Designing a minibinder against Gar1

The target is the archaeal H/ACA RNA-protein complex protein Gar1.

Target sequence: MKIGKIISCPGNEIVASLRLSEKSLDIKTAKKLYGKPVFKNSKSRSAIGKISNVIGRVDEPYLVITQPKGKKISLQYKNELINKSIYVKWSEK

Starting binder sequence: SELLELLEKNKENIPPEIFKYAKEIIEKSSEPYEMEFENEDGDKLKLYFFEVKDEKLKEKGLEGVNLTIDKNGKLSRLSMLKKGEPPQHFVLNQ

Structure prediction before any mutation:
Amino acid sequence: MKIGKIISCPGNEIVASLRLSEKSLDIKTAKKLYGKPVFKNSKSRSAIGKISNVIGRVDEPYLVITQPKGKKISLQYKNELINKSIYVKWSEK
Amino acid sequence: SELLELLEKNKENIPPEIFKYAKEIIEKSSEPYEMEFENEDGDKLKLYFFEVKDEKLKEKGLEGVNLTIDKNGKLSRLSMLKKGEPPQHFVLNQ
């Protein structure tokens, strides 16, 4: 399920908006997503990282996504990520 | 307050202008919104969301600041919120 869009990649982190269509989702939705892996599309088998932090406003939160410790994100990869949609596996496991 | 003490301990890792405004926002606030996050592995974060209500700070475009406290009680993250801008985000080390 598409949950937002990457807006920046400061340091070794990926920051994304939390939106469904054009509406921001709230902080309670961010709480449900905390710790979940994030993907570049619904068919991807490998996560770009996990949701490791939440920032922003209560009614307009942003997700911080990080890769496993020790992984660095190259500048070229950062440029490829900006403005890309992000997805979570929508399943009620 | 305890949050101001944590901010002061991290002063060297925060741009001076951001530190100045973060401190002022927190000092002028009385009741931040608080939320605790926990993942499946038991990792916990506590977030404090301070909304700017002071008109002088609003005129500068400041809307709020977030503080993130890690499981060890340390300030691990600061985000500055400005009108019309994405959050400015600072990772803080001990």

All structures and effects on binding here are computed predictions, not measurements.

Q: Does the binder hold the target more tightly with Y to M at position 33?

A: Seemingly not; its predicted grip loosens greatly. In the starting design, our first incumbent, Y33 sits on the first strand and rests against the target's I27 and V58. With methionine, no reliable bound arrangement emerges, which suggests that a flexible chain is a poor stand-in for a broad ring on this hydrophobic patch.

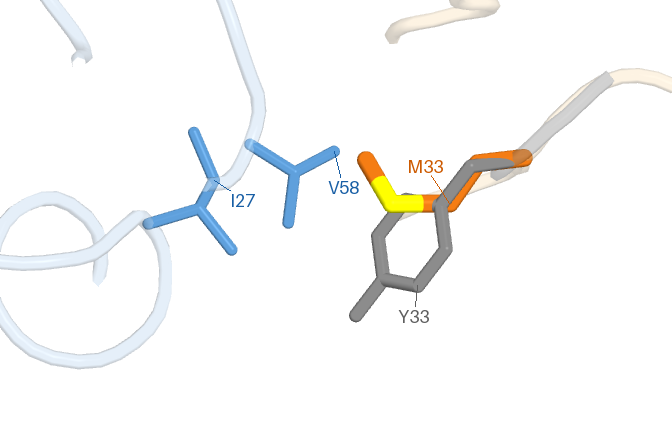
Y to M at position 33, overlaid on the incumbent's pose, with the old side chain in gray, the new one in orange and target residues I27 and V58 in blue. In every panel, a dashed line is a polar contact in that particular model; the discussion ignores those that don't recur across predictions.

Q: Suppose F to Y at position 49 is introduced into the binder. What happens to its binding?

A: It probably weakens. F49 reaches from the binder's second strand to the same target residues, I27 and V58. Tyrosine adds only a hydroxyl, yet the design's placement becomes uncertain. Burying a polar group among these hydrocarbon side chains may be costly.

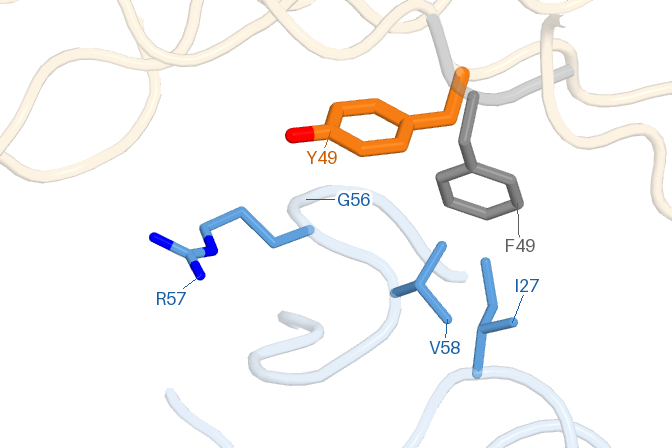
F to Y at position 49, with target residues I27, G56, R57 and V58.

Q: What does R to I at position 77 do to binding?

A: It is predicted to weaken binding severely. R77, on the binder's fourth strand, forms a salt bridge with target E13 and lies against target N53 and V64. Isoleucine has neither the charge nor the reach of arginine, a likely reason this design finds no convincing fit.

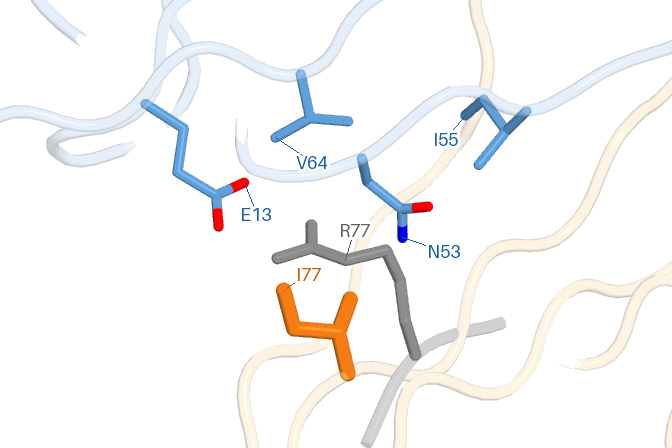
R to I at position 77, with target residues E13, N53, I55 and V64.

Q: Does Y to H at position 33 push the binder's affinity up or down?

A: Far down, according to the prediction. Histidine keeps a ring where tyrosine meets target I27 and V58, but it is smaller and more polar, and the complex is no longer well defined. Taken with the methionine result, this hints that the site needs both ring size and hydrophobic surface.

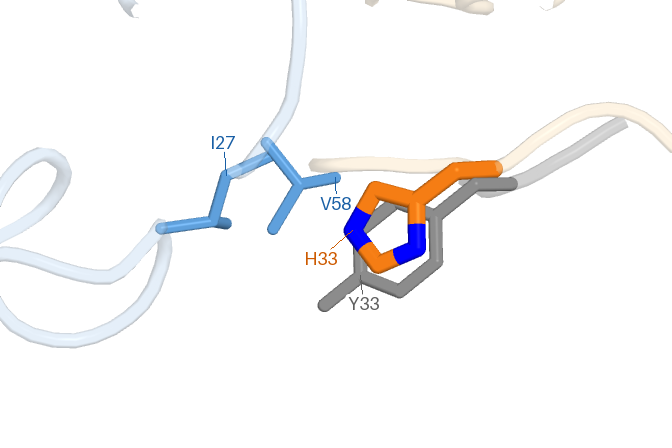
Y to H at position 33, with target residues I27 and V58.

Q: Is binding preserved with T to F at position 68?

A: No, predicted binding is sharply reduced. T68, on the binder's third strand, only grazes target N53, and the phenylalanine design cannot be placed with confidence. A light contact need not mean spare room: a bulky ring may crowd this polar spot.

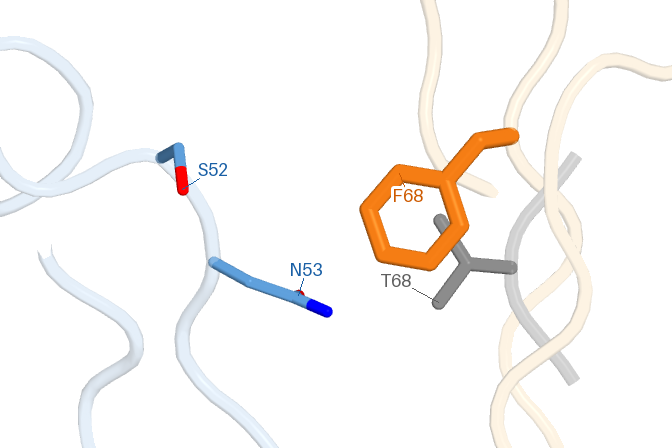
T to F at position 68, with target residues S52 and N53.

Q: Would P to M at position 87 hurt the binder's grip?

A: Yes, it is expected to weaken it greatly. P87 lies in a binder loop, nestled against target I55 and Y62. Methionine yields no dependable picture of the complex. Proline restricts its own backbone, so it may shape the loop as well as supply a compact contact.

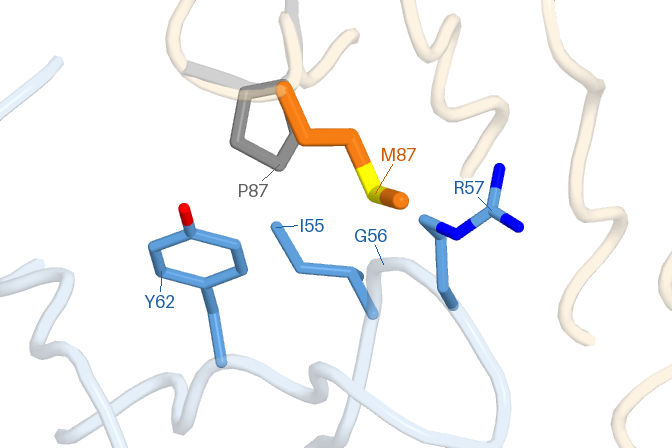
P to M at position 87, overlaid on the incumbent's pose, with target residues I55, G56, R57 and Y62.

Q: Does the design with F to E at position 37 hold on more tightly?

A: Seemingly not; its modelled grip is far looser. F37, on the binder's first strand, contacts target I27, A30, K31, Y34 and V54. Glutamate leaves the binding arrangement unresolved. Although target K31 offers a positive charge, the surroundings are largely nonpolar and probably bury a carboxylate poorly.

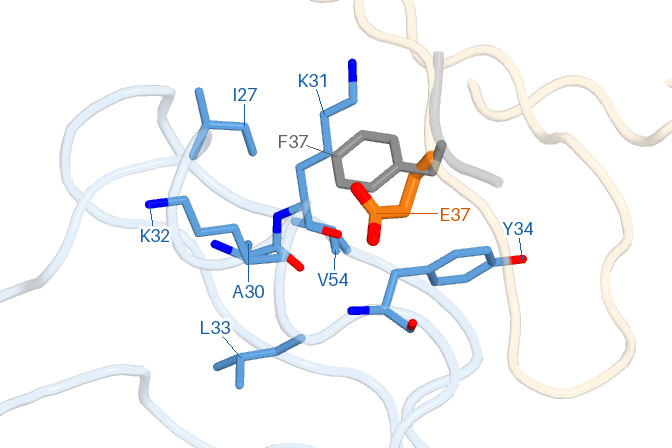
F to E at position 37, overlaid on the incumbent's pose, with target residues including I27, A30, K31, Y34 and V54.

Q: Suppose the substitution is F to V at position 37. What happens to binding?

A: It probably weakens a great deal, and again no trustworthy complex is predicted. Being hydrophobic is apparently not enough. Valine is short and branches close to the backbone, so it may fail to reach target residues that phenylalanine touches, such as K31 and Y34.

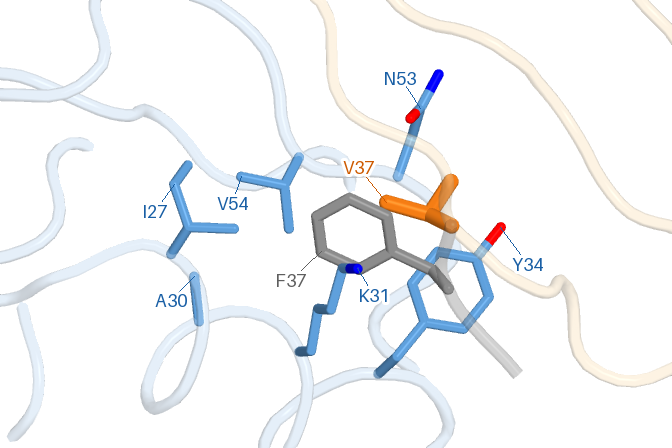
F to V at position 37, with target residues including I27, A30, K31, Y34 and V54.

Q: What does P to V at position 87 do to binding?

A: It weakens predicted binding drastically. Valine is nonpolar and close to proline in size, yet the fit against target I55 and Y62 gives way to an uncertain placement. That supports the idea that proline's ring geometry matters here.

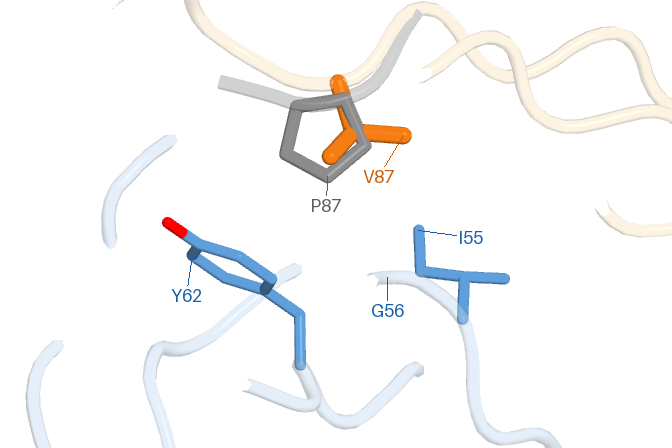
P to V at position 87, overlaid on the incumbent's pose, with target residues I55, G56 and Y62.

Q: In your opinion, does H to K at position 89 move affinity up or down?

A: Down, by a wide predicted margin. H89, on the binder's fifth strand, sits against target P10 and I55 and hydrogen bonds to target E13. Lysine could in principle pair with that glutamate, but the design settles on no clear position. Histidine's combination of a flat face and a polar edge seems hard to replace.

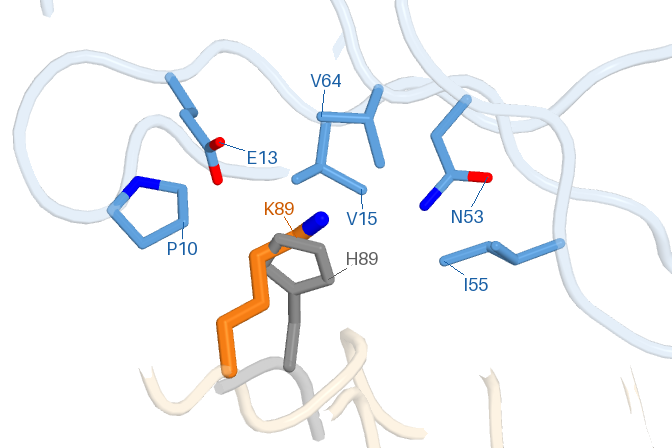
H to K at position 89, with target residues including P10, E13 and I55.

Q: Is binding preserved with L to I at position 45?

A: Preserved and improved, the prediction says. L45, on the binder's second strand, presses against target Y34 and N53, whereas isoleucine only brushes target Y34 and S52. Elsewhere, binder F49 and N66 gain contact with target I55, and binder R77 now lies against its salt-bridge partner, target E13. Binder E36 loses a backbone hydrogen bond to target K31, and binder F37 loses touch with target I27 and A30.

The local contacts do not explain the gain, which may come from the binder seating itself a little differently. This design becomes the incumbent, and I45 is carried forward.

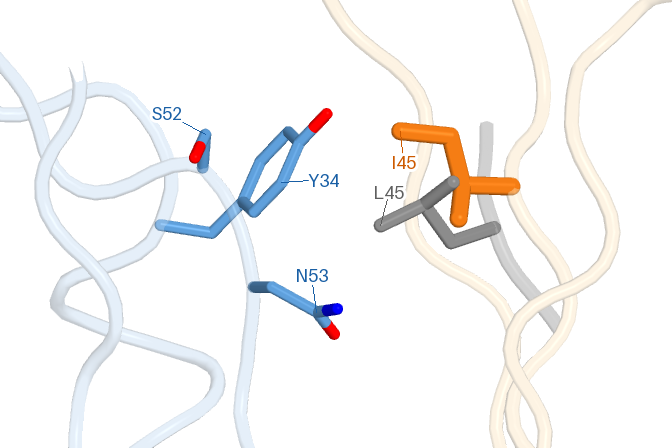
L to I at position 45, with target residues Y34, S52 and N53.

Q: Would L to N at position 47 hurt the new incumbent's grip?

A: Yes, a large loss is predicted. L47, on the binder's second strand, only skims target N53 and V54 in this incumbent, yet asparagine leaves no credible docked arrangement. Such faint contacts hardly account for the drop; perhaps leucine also supports the binder's neighboring hydrophobic side chains.

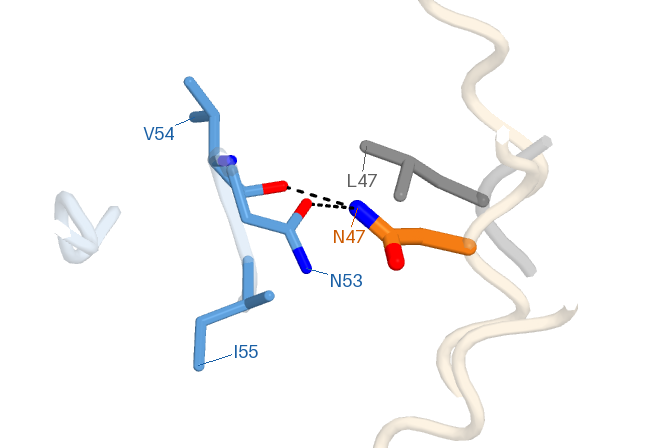
L to N at position 47, with target residues N53, V54 and I55.

Q: Does the binder hold on more tightly with F to L at position 37?

A: Seemingly yes; predicted binding improves. Leucine keeps phenylalanine's contacts with target K31 and Y34 and gives up target V54, which binder M35 now picks up. It is nonpolar, unlike glutamate, and longer than valine, which may be why it suits the site, although those substitutions were tried without I45. The incumbent now carries I45 and L37.

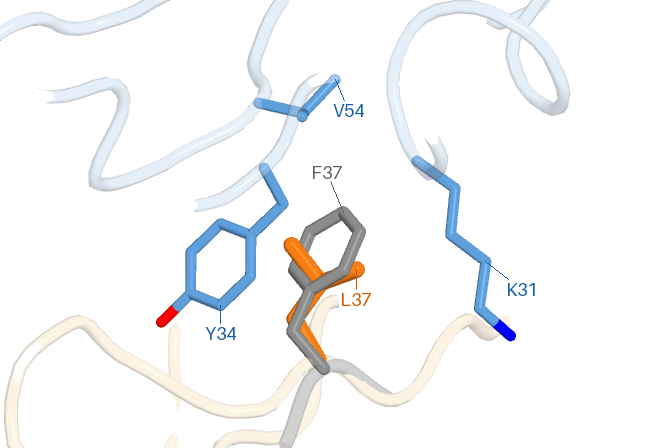
F to L at position 37, with target residues K31, Y34 and V54.

Q: Suppose L to N at position 47 is introduced into this incumbent. What happens to binding?

A: It probably weakens. Leucine here rests on target V54, while asparagine hydrogen bonds to target N53 and the backbone of V54. Binder L37 gains contact with target V54, and target R57 gains packing from binder F49 and a salt bridge from binder E51. However, binder M35 parts from target K31, and binder F49 from target I27 and I55. The new polar bonds apparently fail to repay the lost packing and the cost of shedding water, so leucine stays.

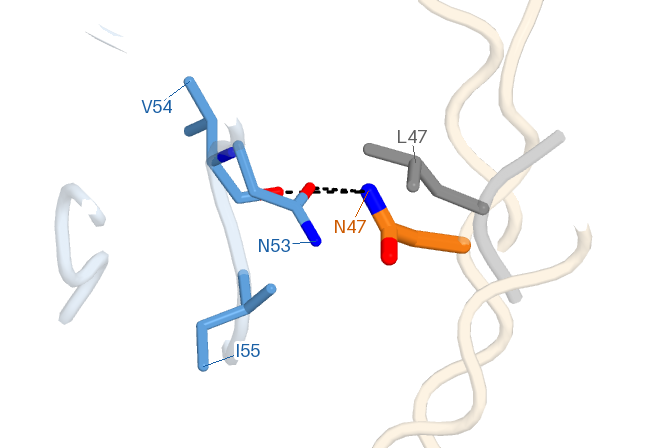
L to N at position 47, shown beside target residues N53, V54 and I55.

Q: What does Y to P at position 33 do to binding?

A: It greatly weakens modelled binding. Tyrosine's contacts with target I27 and V58 disappear, and proline makes no lasting ones of its own. Binder M35 also loses target K31 and V54, and binder F49 loses target I27. Proline lacks a backbone amide hydrogen and may distort the strand, which would explain why the damage spreads.

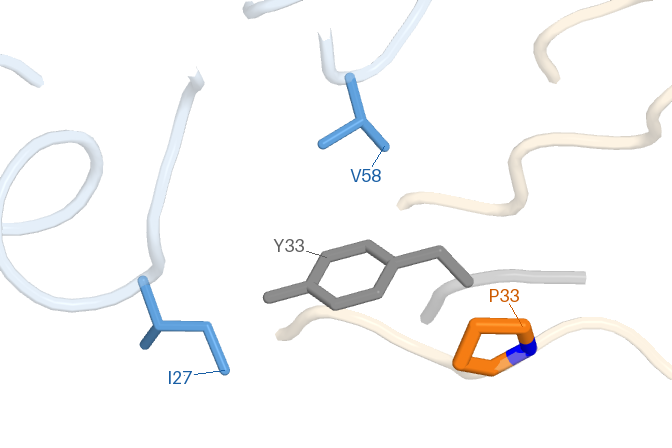
Y to P at position 33, with target residues I27 and V58.

Q: With I45 and L37 in place, does P to V at position 87 push affinity up or down?

A: Steeply down, as predicted before. Proline still meets target I55 and Y62 in the incumbent, and valine again leaves the complex ill defined. The substitutions on the strands do not seem to relax this loop's preference.

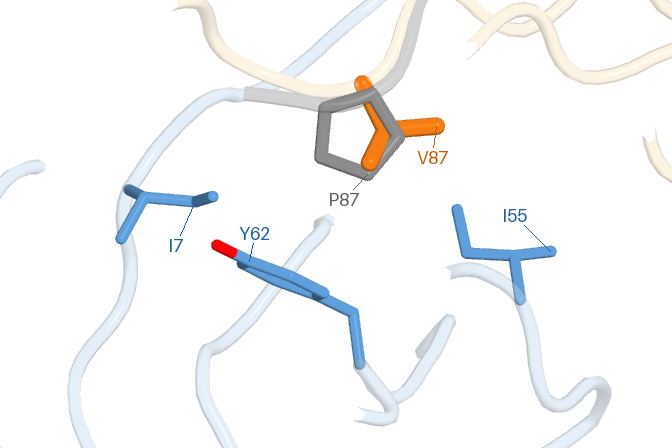
P to V at position 87, overlaid on the incumbent's pose, with target residues I7, I55 and Y62.

Q: Is binding preserved with E to F at position 63?

A: No, it is predicted to fall heavily. E63, on the binder's third strand, forms a salt bridge with target R57. An aromatic ring can stack against arginine, but no reliable arrangement appears with phenylalanine, suggesting that the negative charge matters.

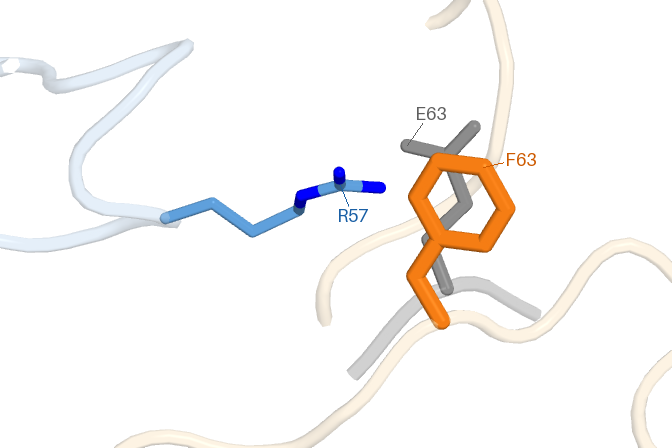
E to F at position 63, with target residue R57.

Q: Would H to W at position 89 hurt the binder's grip?

A: Yes, it is expected to hurt badly. In the incumbent, histidine fits among target P10, I55 and V64 while hydrogen bonding to target E13. The tryptophan design has no clear seat on the target. Its larger ring system may not fit, or may misplace the hydrogen bond donor.

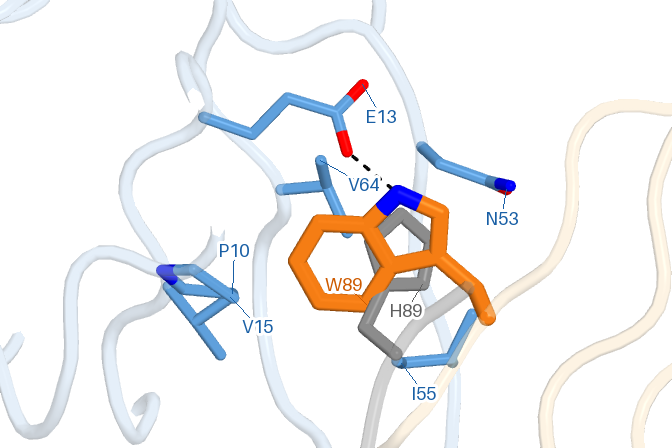
H to W at position 89, with target residues including P10, E13, I55 and V64.

Q: Does the design with L to T at position 81 hold the target more tightly?

A: Seemingly yes; its computed grip tightens. L81, on the binder's fourth strand, touches target G56 and R57. Threonine keeps only the R57 contact, while binder P87 gains contact with target G56. A smaller side chain that favors strands may let the proline's loop settle closer. This design becomes the incumbent.

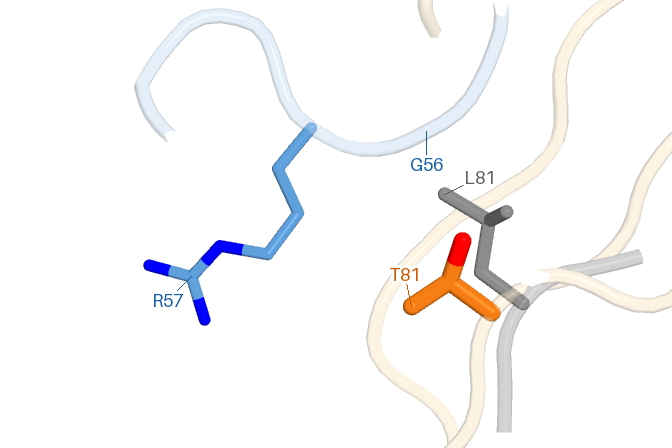
L to T at position 81, with target residues G56 and R57.

The best design overall combines L to I at position 45, F to L at position 37 and L to T at position 81. It is predicted to bind far better than the starting design, with a confidently modelled interface.

Final binder sequence: SELLELLEKNKENIPPEIFKYAKEIIEKSSEPYEMELENEDGDKIKLYFFEVKDEKLKEKGLEGVNLTIDKNGKLSRLSMTKKGEPPQHFVLNQ

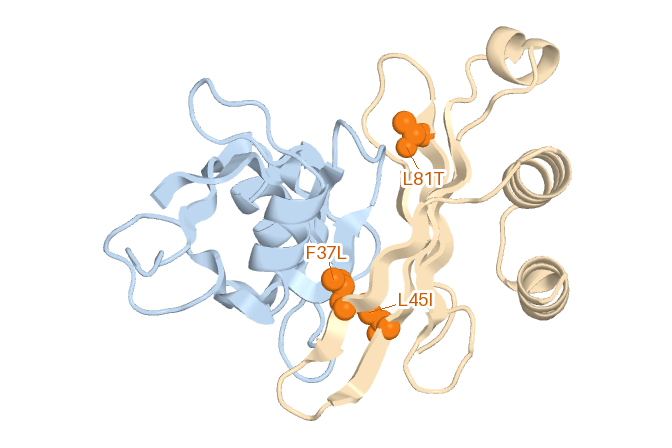
The whole final complex, with the target in pale blue, the binder in pale orange and the side chains that differ from the start as orange spheres.

Against Gar1, the predictions favor hydrophobic cover for the target's I27, V54 and V58, supplied by aromatic Y33 and F49 and nonpolar M35 and L47 on the binder. Around target I55, they favor proline at binder position 87 and histidine at 89. They also favor complementary charges, with binder E63 facing target R57 and binder R77 facing target E13. In the final model, hydrogen bonds run from binder H89 to target E13, from binder N66 to the backbone of target G56, and from binder T68 to target N53.

The predicted gains come from modest reshaping: leucine at binder position 37, isoleucine at 45 and threonine at 81, each touching the target less while other residues gain contacts. The predictions argue against added polarity at 47 or 49, a short or negatively charged side chain at 37, and extra bulk at 68 or 89. They also discourage replacing the tyrosine at 33, the proline at 87 or either of the binder's salt-bridging residues.